# A computational notebook: fitting a two-helix minibinder to a peptidase C39-like domain

The target was the peptidase C39-like domain-containing protein from Methanoregula sp., and the binder was a 68-residue minibinder.

Target sequence: MPLARYRQQVTKYSCGAVAAMTVRSYYGRPVNNTDTEEVMLARDMNPDVSEKTGINPVQMTSWFNRNGWKATWHTGGTRDTLLANLKAGIPTIVEWIDWGGHWVVVVGYDTRGTETVWDDVIIFADSVDCHDDRLDGITYANYGEFDAMWFDAHYFPQGMQDRVYVVAVPA
Starting design: GKLSPKELAKFEKEYDGLVKELQKIARKLRKADRKGINSPESKELYKKLEKAGEEVRAFQKRMREKFQ

The predicted pose of the binder on its target:
């Protein structure tokens, strides 16, 4: 099968914009996959966006909702939340402390054929893959690692930090 | 609730320390998992990671309660 190609971000503040572009593309909606679109989208979501702010979940969902989507944000996500969304064909946008605070899109989950959570792997479309070729943009994490780091530390207001996620589907 | 700039800086330093410790444990777990998932080393690091993550979340909760 062809590898999915996921956009790699060109600024330090635009991971939320790229995550939104990935979800838009997943649902077959028009997205101009360019550096200019990424930067413009980040500013549309947060006019004051910078390396110190990024894009918080309210800003992201507000943009989606103004642009023909039905989007919600939540705290307190769980493994079951992510699995239920995957089963329903819904990618979940999550923010975790990787890189100090980073939005990614959950696109897969691998239990490795066991009942234990220890060896589970969460699979992301990730705009910071650290690959020069940018051919797939897929990253993997041990689920326990992700779960322990599933919070915002420095960017979002209190009340938006713990196990935060965004779901956006076409209206 | 308001804190002096000095008190706020102290809390931010403490919080940053908790986050950095969590990230350090996560890097060690990534290395241990490359050698073999479910090894005794990986399982021990996972437990430390869970505890460190809980400490960050507990700190966030205390700050929310103190300044709300």
């Amino acid at each position: 099968m062809p590898l999915a190609r996921y956009r790699q971000q060109v600024t330090k503040y635009s991971c939320g914009a790229v995550a939104a572009m990935t979800v838009r593309s997943y649902y077959g909606r028009p997205v101009n996959n360019t550096d200019t679109e990424e930067v413009m989208l980040a500013r549309d979501m947060n006019p004051d966006v910078s390396e110190k702010t990024g894009i918080n979940p309210v800003q992201m969902t507000s943009w989606f909702n103004r642009n023909g989507w039905k989007a919600t944000w939540h705290t307190g996500g769980t493994r079951d939340t992510l699995l239920a969304n995957l089963k329903a064909g819904i990618p979940t946008i999550v923010e975790w402390i990787d890189w100090g605070g980073h939005w990614v899109v959950v696109v897969g989950y691998d239990t490795r054929g066991t009942e234990t959570v220890w060896d589970d792997v969460i699979i992301f479309a990730d705009s910071v893959d650290c690959h020069d070729d940018r051919l797939d943009g897929i990253t993997y994490a041990n689920y326990g690692e992700f779960d322990a780091m599933w919070f915002d530390a420095h960017y979002f207001p209190q009340g938006m930090q713990d196990r935060v996620y965004v779901v956006a589907v076409p209206a | 609730g308001k804190l002096s700039p000095k008190e706020l800086a102290k809390f931010e330093k403490e919080y940053d320390g908790l986050v950095k410790e969590l990230q350090k444990i996560a890097r060690k777990l990534r290395k241990a998992d490359r050698k073999g998932i479910n090894s005794p080393e990986s399982k021990e690091l996972y437990k430390k990671l869970e505890k460190a993550g809980e400490e960050v979340r507990a700190f966030q909760k205390r700050m929310r309660e103190k300044f709300q």

The target site combined loop residues (Ile97, Asp98, Trp118, Phe151 to His154, Gln158 to Arg163) with a short helical stretch (Gly144 to Met149) and strand residue Asn142. It offered greasy and aromatic surface beside acidic groups, notably Glu145 and Asp162. The binder's two helices are called helix 1 and helix 2, and the loop between them holds Ile37.

Structures and outcomes alike were computed, never measured: each verdict on binding came from how a structure prediction model judged the interface. The starting design had no reliably placed pose, so its contacts could not be read. Each variant was built on the incumbent, the best design so far, and replaced it only if predicted to bind better.

## 1. p.Leu22Gln + p.Leu49Thr

This variant put polar side chains in place of a leucine on helix 1 and another on helix 2. It was predicted to bind worse than the starting design, which remained the incumbent. Neither design had a dependable pose, so no contacts explain the result. Both replacements gave up greasy surface, but the cost of each is unknown.

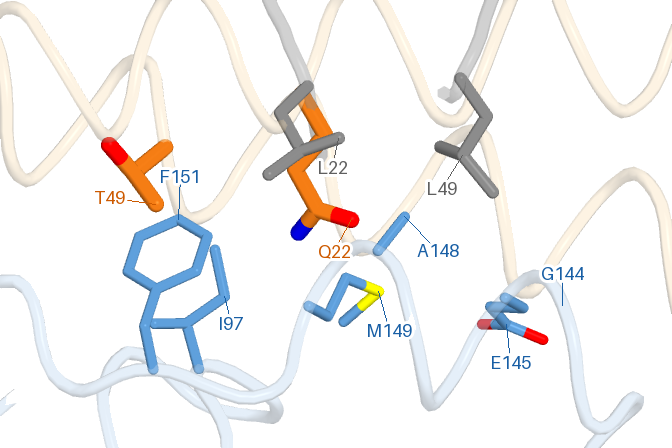
p.Leu22Gln + p.Leu49Thr, with the old side chains in gray, the new in orange and target residues Ile97, Gly144, Glu145, Ala148, Met149 and Phe151 in blue. Dashes in these pictures mark polar contacts in a single prediction; the discussion ignores those that don't recur across predictions.

## 2. p.Arg30Lys + p.Leu49Glu

Here a helix 1 arginine became lysine, keeping its positive charge, while Leu49 on helix 2 became a negatively charged glutamate. The variant was less likely to bind, by the model, and the starting design stayed the incumbent. Again neither interface was placed with confidence, so the contacts are silent on the cause.

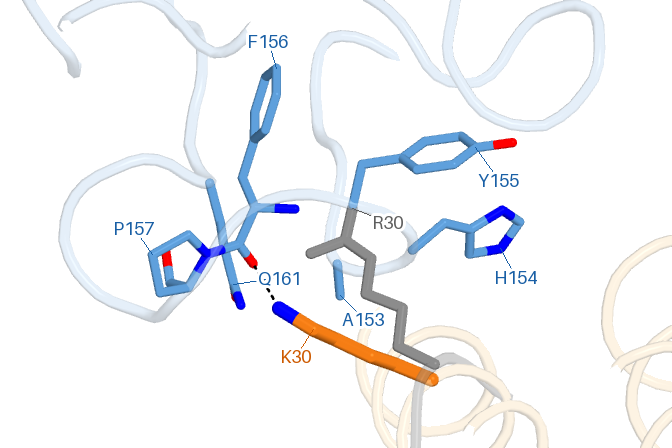
p.Arg30Lys, with the old binder laid onto the new pose, near target residues Ala153, His154, Tyr155, Phe156, Pro157 and Gln161.

## 3. p.Gln23Leu + p.Asp33Asn

Both replacements lay on helix 1: one swapped a polar side chain for a greasy one, the other removed a negative charge. The variant was predicted to bind far better and became the incumbent. A readable pose now appeared, with binder Leu23 against target Ile97 and binder Asn33 hydrogen-bonded to target Asn142. Leucine probably suited its apolar neighbor, but the pair was not separated, so neither replacement can claim the gain.

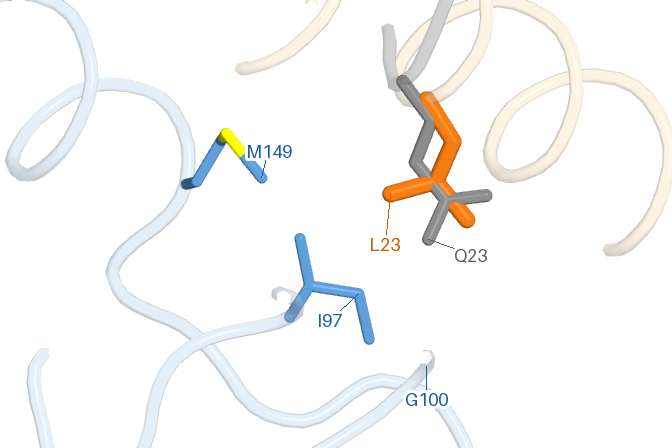
p.Gln23Leu, near target residues Ile97, Gly100 and Met149.

## 4. p.Leu23Phe + p.Arg30Lys

This variant enlarged Leu23 and exchanged Arg30 for lysine, both on helix 1. It was expected to be a much weaker binder, and the incumbent stood. Before the change, Leu23 packed against target Ile97, while Arg30 formed salt bridges with target Asp98 and Glu145; afterwards no contact was placed reliably. Lysine kept the charge, so loss of charge cannot be the reason. The bulkier ring may have fitted poorly, but the contacts do not settle it.

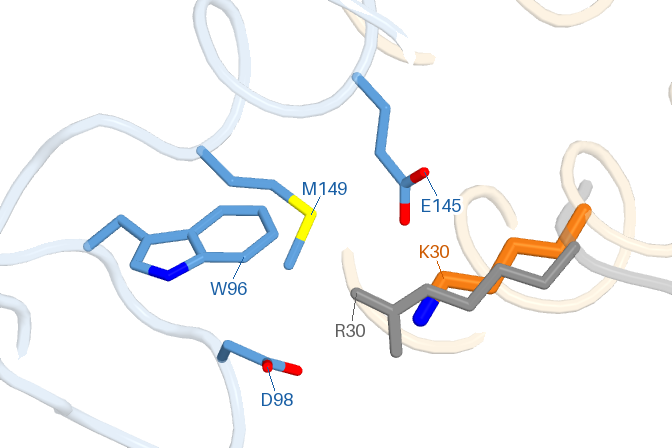
p.Arg30Lys, near target residues Trp96, Asp98, Glu145 and Met149.

## 5. p.Ala26Leu + p.Val56Glu

A small helix 1 side chain grew, and a greasy helix 2 side chain became acidic. The pair was computed to be strongly unfavorable, so the incumbent was kept. Ala26 had rested on target Met149 and Val56 on target Phe151, and neither contact survived in a trustworthy pose. A charged glutamate is probably a poor partner for Phe151, though the larger residue at 26 may also have contributed.

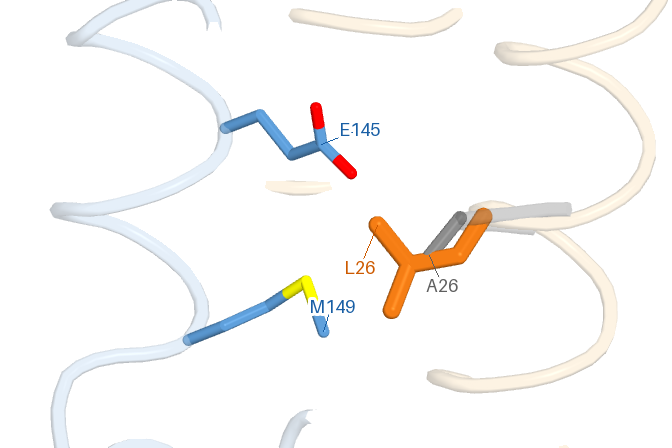
p.Ala26Leu, with the variant laid onto the earlier design's pose, near target residues Glu145 and Met149.

## 6. p.Val19Phe + p.Gln60Arg

Helix 1 received a larger, aromatic side chain at 19, and helix 2 a longer, charged one at 60. Binding was predicted to be greatly impaired, leaving the incumbent in place. Val19 had packed on target Ala153, and the side chain of Gln60 had hydrogen-bonded to the backbone of target Asp152. The variant had no reliable pose to show what replaced them. Added bulk at either position could be responsible.

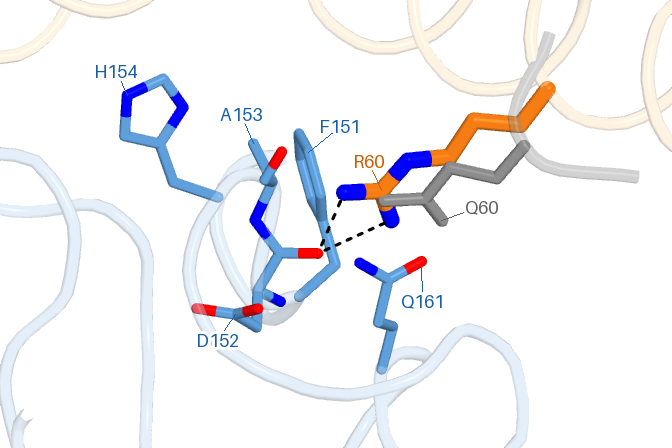
p.Gln60Arg, near target residues Phe151, Asp152, Ala153, His154 and Gln161.

## 7. p.Leu22Phe + p.Ile37Phe

Two greasy residues, one on helix 1 and one in the loop, became phenylalanine. The model rated this variant less likely to bind, and the incumbent was retained. Phe22 kept Phe151 and added target Ile97 and Met149, but Phe37 only grazed Trp118 and Asn142, where Ile37 had packed firmly. Elsewhere, hydrogen bonds from Asn33 to Asn142 and from Arg57 to the backbone of Asp147 disappeared, as did Leu49's packing on Glu145. The added ring contacts probably did not repay those losses.

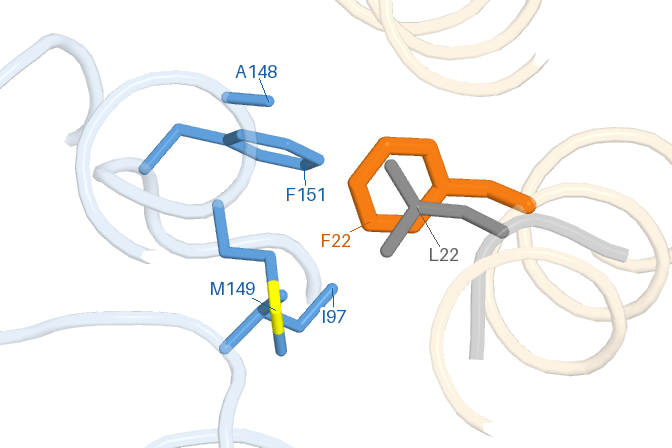
p.Leu22Phe, near target residues Ile97, Ala148, Met149 and Phe151.

## 8. p.Leu22Phe + p.Leu29Glu

The same phenylalanine was paired with an acidic residue at 29, also on helix 1. This variant was expected to bind far more weakly, and the incumbent did not change. Leu29 had packed against target Glu145; a glutamate there would set two negative charges near each other, a likely source of repulsion. No contact at either position was modelled with confidence.

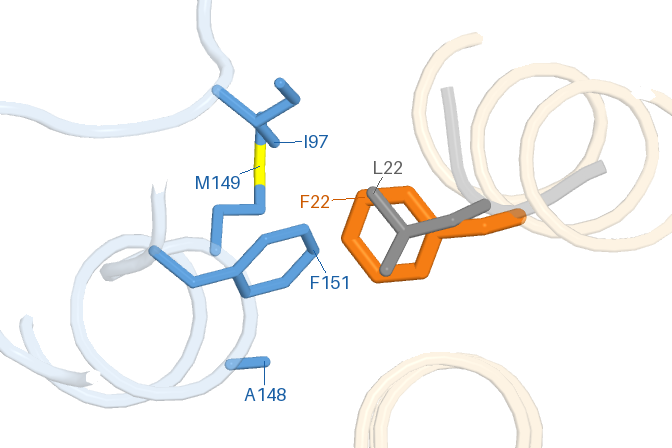
p.Leu22Phe, with the variant laid onto the earlier design's pose, near target residues Ile97, Ala148, Met149 and Phe151.

## 9. p.Asp16Asn + p.Leu22Phe

Phenylalanine at 22 now came with the loss of a negative charge at 16, again on helix 1. The variant was predicted to bind worse, so the incumbent remained. Residue 16 made the same faint contact with target His154 either way. Phe22 again gained neighbors, yet the Asn33, Leu49 and Arg57 contacts lost in variant 7 were lost here too. Phe22 is what the two variants share, so it probably disturbed the wider fit.

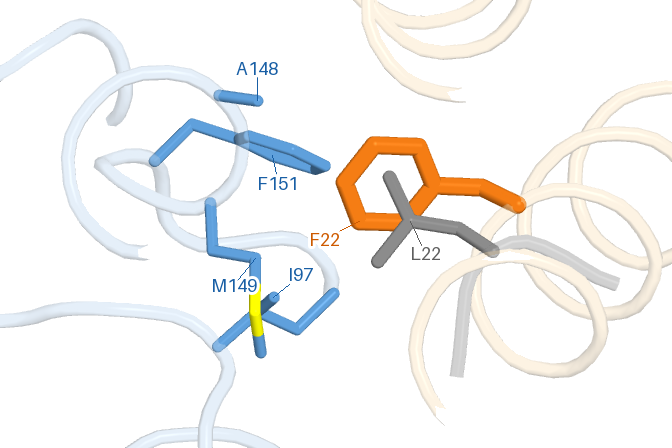
p.Leu22Phe, near target residues Ile97, Ala148, Met149 and Phe151.

## 10. p.Leu3Ala + p.Tyr15Ile

One replacement trimmed a residue near the binder's start, and the other removed an aromatic ring and its hydroxyl from helix 1. Binding was predicted to improve, and this variant became the incumbent. Residue 3 had no steady target contact before or after. Tyr15 had hydrogen-bonded to the backbone of target Ala153 and packed on Ala153 and His154; Ile15 only brushed Ala153. Meanwhile Asp16 gained a hydrogen bond to His154, Gln60 gained one to Gln161, and Val19 moved from Ala153 to Ile97. These gains may have outweighed the local loss, though the contacts alone do not prove it.

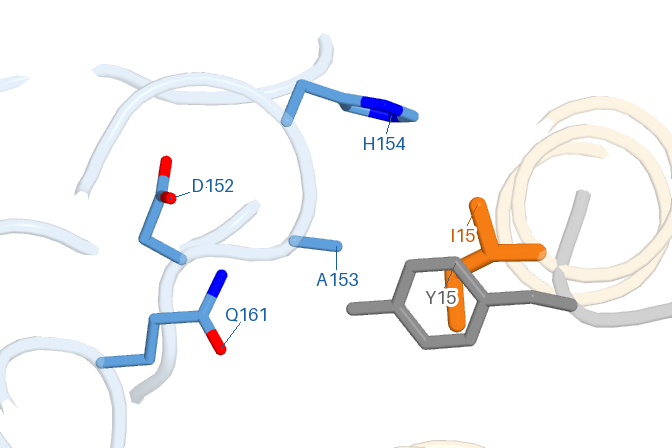
p.Tyr15Ile, near target residues Asp152, Ala153, His154 and Gln161.

## 11. p.Ile15Val + p.Leu49Lys

This variant slightly shortened the new isoleucine and placed a positive charge at 49 on helix 2. It was computed to be highly unfavorable, and the incumbent held. Leu49 had packed on target Glu145, Ala148 and Met149. Lysine could in principle have paired with Glu145, but its charge probably sat badly beside the two apolar residues. No reliable pose remained to test that.

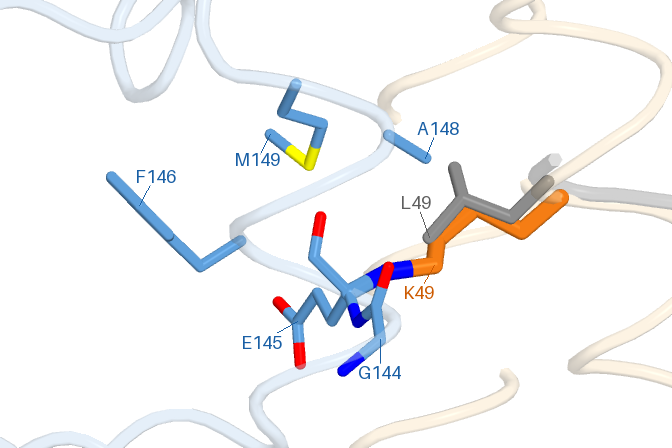
p.Leu49Lys, near target residues Gly144, Glu145, Phe146, Ala148 and Met149.

## 12. p.Ala26Met + p.Arg57Leu

Ala26 on helix 1 was enlarged, and Arg57 on helix 2 lost its charge. The model made this a far less likely binder, and the incumbent was unchanged. Arg57 had held a salt bridge with target Asp162, hydrogen-bonded to the backbones of Asp147 and Trp150, and packed on Phe151, despite having the like-charged Arg163 nearby. Leucine can form neither the salt bridge nor the hydrogen bonds, a likely reason for the drop, although Met26 could share the blame.

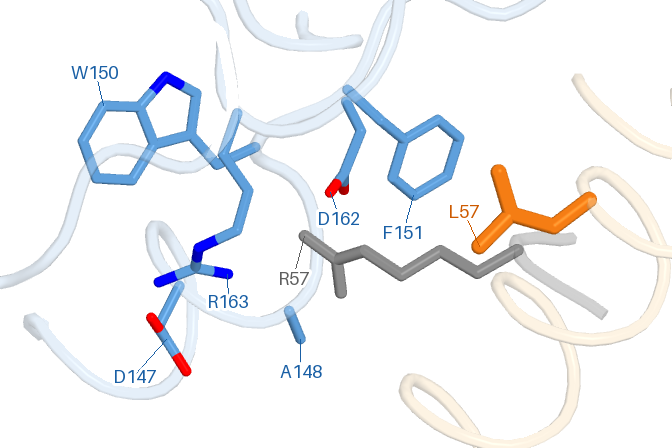
p.Arg57Leu, near target residues Asp147, Ala148, Trp150, Phe151, Asp162 and Arg163.

## 13. p.Leu23Ile + p.Ala26Leu

Two greasy helix 1 residues changed shape or size without changing polarity. The variant was predicted to bind far worse, and the incumbent stayed. Ile23 kept only a light touch on Met149, whereas Leu23 had also brushed target residues 97 to 100. Leu26 packed on Glu145 as well as Met149, while Leu49 lost Met149 and Arg57 lost Phe151. The extra bulk at 26 may have displaced neighbors, but the two replacements cannot be told apart.

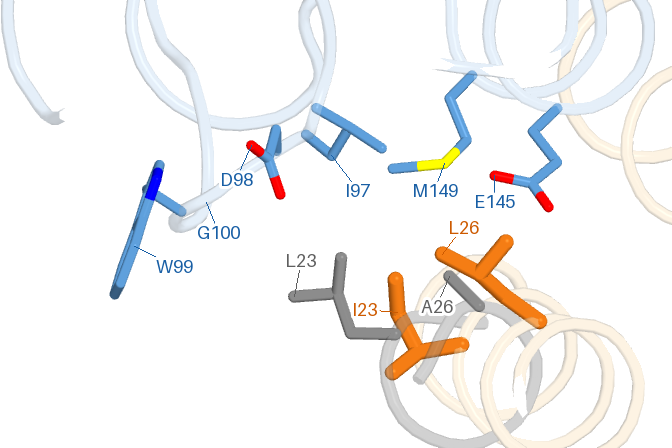
p.Leu23Ile + p.Ala26Leu, near target residues Ile97, Asp98, Trp99, Gly100, Glu145 and Met149.

## 14. p.Lys43Leu + p.Glu55Lys

On helix 2, one charged residue became greasy and another reversed its charge. This variant was expected to be a stronger binder and became the incumbent. Residue 43 packed on target Trp118 in both designs, and residue 55 had no steady contact in either. Ile37 also came to rest on Trp118, while Arg57 and Gln60 gained packing on Asp162 and Gln161. Leucine probably suits the tryptophan better than lysine does, but the pair was tested only together.

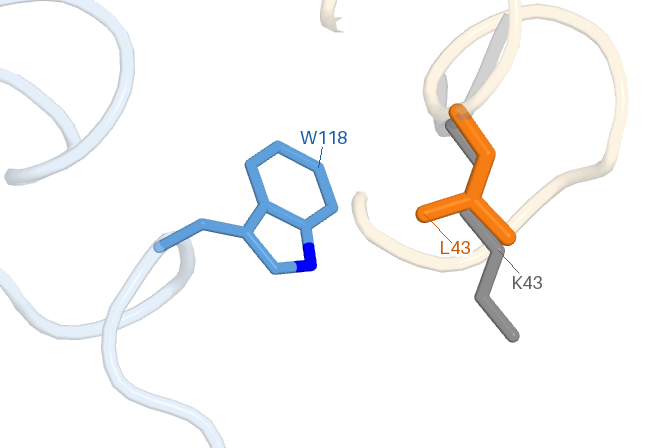
p.Lys43Leu, near target residue Trp118.

## 15. p.Ser42Leu + p.Arg57Gln

Helix 2 gained a greasy residue at 42 and exchanged the arginine at 57 for uncharged glutamine. Binding was predicted to be severely impaired, so the incumbent was kept. Leu42 packed on Trp118, which Ser42 had only grazed. Gln57 kept Phe151 and a hydrogen bond to Asp162, but lost the salt bridge and both backbone hydrogen bonds. Losing the charge opposite Asp162 probably cost more than Leu42 gained.

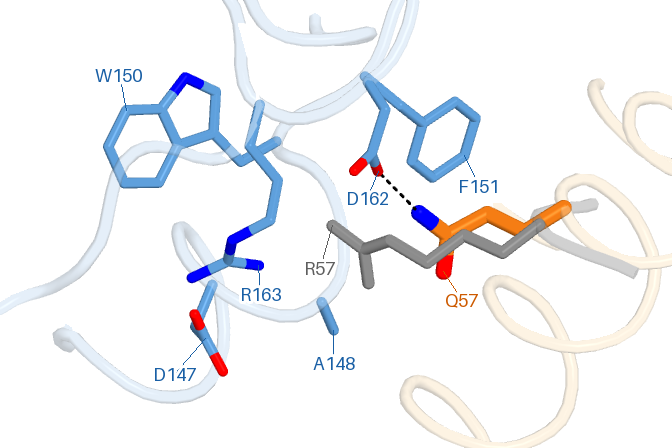
p.Arg57Gln, near target residues Asp147, Ala148, Trp150, Phe151, Asp162 and Arg163.

## 16. p.Gln60Leu + p.Arg64Asp

Further along helix 2, a polar side chain became greasy and a positive one negative. The variant was computed to be unfavorable, and the incumbent remained. Leu60 packed on Phe151 and Gln161 but lost Gln60's hydrogen bonds to Gln161 and the backbone of Asp152. Asp64 gained one to the backbone of Gly159. The polar contacts at 60 were probably worth more than added greasy surface.

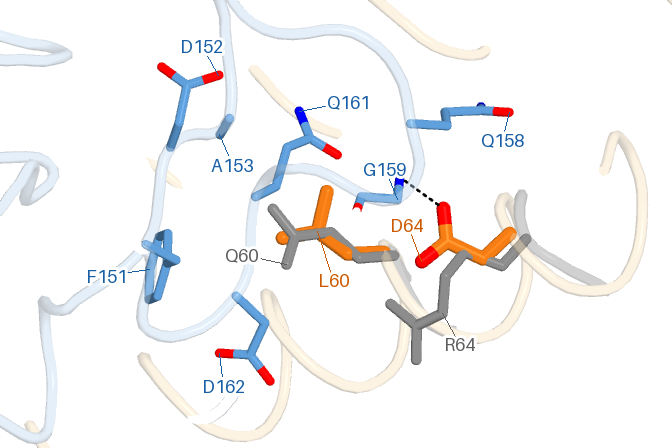
p.Gln60Leu + p.Arg64Asp, near target residues Phe151, Asp152, Ala153, Gln158, Gly159, Gln161 and Asp162.

## 17. p.Val19Thr + p.Arg57Met

Val19 on helix 1 became more polar, and Arg57 again lost its charge. The model expected a much weaker binder, and the incumbent was retained. Thr19 kept Ile97 but lost His154, while Met57 had no steady contact at all. With the salt bridge and backbone hydrogen bonds gone, the uncharged residue at 57 is a likely contributor.

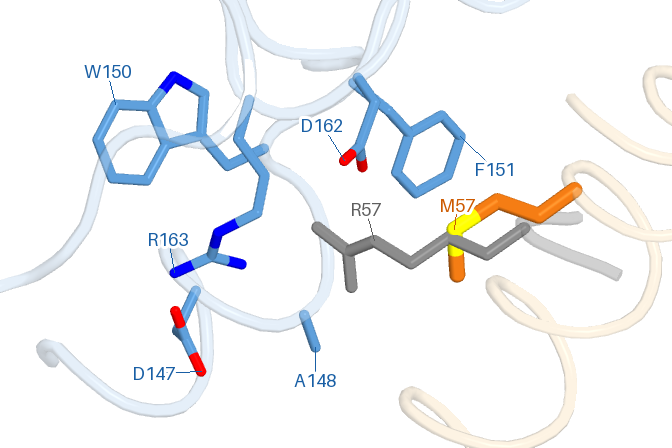
p.Arg57Met, near target residues Asp147, Ala148, Trp150, Phe151, Asp162 and Arg163.

## 18. p.Val19Glu + p.Leu29Lys

Two greasy helix 1 residues became charged, one negative and one positive. This variant was predicted to bind worse, and the incumbent stood. Locally the contacts looked richer: Glu19 added a hydrogen bond to His154, and Lys29 added a salt bridge with Glu145 and a hydrogen bond to Asn142. But Arg30 lost its own salt bridge with Glu145, and Leu23 lost Ile97. The new polar contacts perhaps only replaced older ones; the contacts do not fully explain the drop.

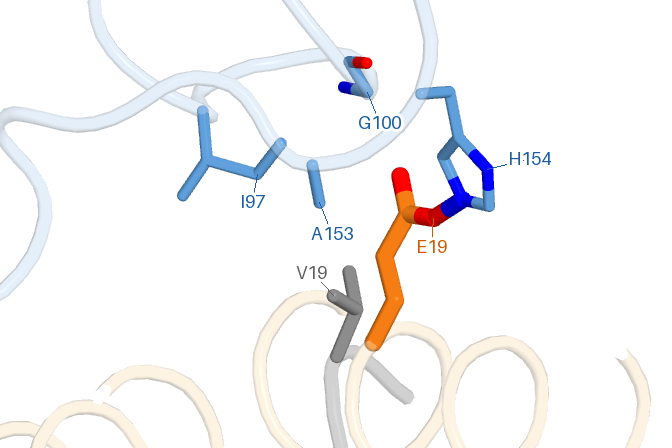
p.Val19Glu, near target residues Ile97, Gly100, Ala153 and His154.

## The final design

The overall best was variant 14, which combined p.Leu3Ala, p.Tyr15Ile, p.Gln23Leu, p.Asp33Asn, p.Lys43Leu and p.Glu55Lys. It was predicted to bind far better than the starting design, through a confidently modelled interface.

Final design: GKASPKELAKFEKEIDGLVKELLKIARKLRKANRKGINSPESLELYKKLEKAGEKVRAFQKRMREKFQ

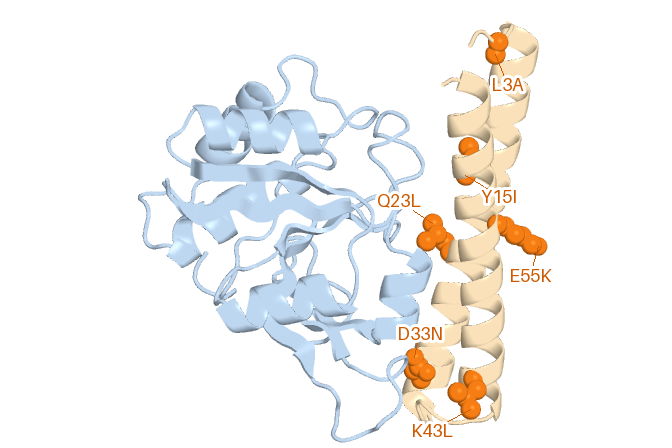
The whole final complex, with the target in pale blue, the binder in pale orange and the side chains that differ from the start as orange spheres.

## What this target wants from a binder

The predictions favor a greasy core of well-fitted, mostly modest side chains. On helix 1, Val19, Leu22, Leu23 and Ala26 met Ile97, Met149 and His154. Phenylalanine lost at 19, 22 and 23, and larger residues lost at 26, always alongside a second replacement. On helix 2, Leu49 and Val56 covered Ala148, Met149 and Phe151; every polar or charged replacement tried there lost, also in pairs. Leu43, Tyr46 and the loop's Ile37 served Trp118.

Around that core, a few polar positions appeared to matter. Arg57 faced Asp162 and nearby backbone, and leucine, glutamine and methionine all fared far worse there, though never tested alone. Arg30 faced Asp98 and Glu145, and both variants with lysine there lost, again in pairs. Gln60 favored an uncharged side chain that can hydrogen-bond, and Asn33 reached Asn142.

The predictions advise against an acidic residue at 29, beside Glu145, against charges at 49 and 56, and against extra bulk in the helix 1 core. They also warn against judging a replacement by its own contacts alone: several gained neighbors locally while the predicted interface weakened elsewhere.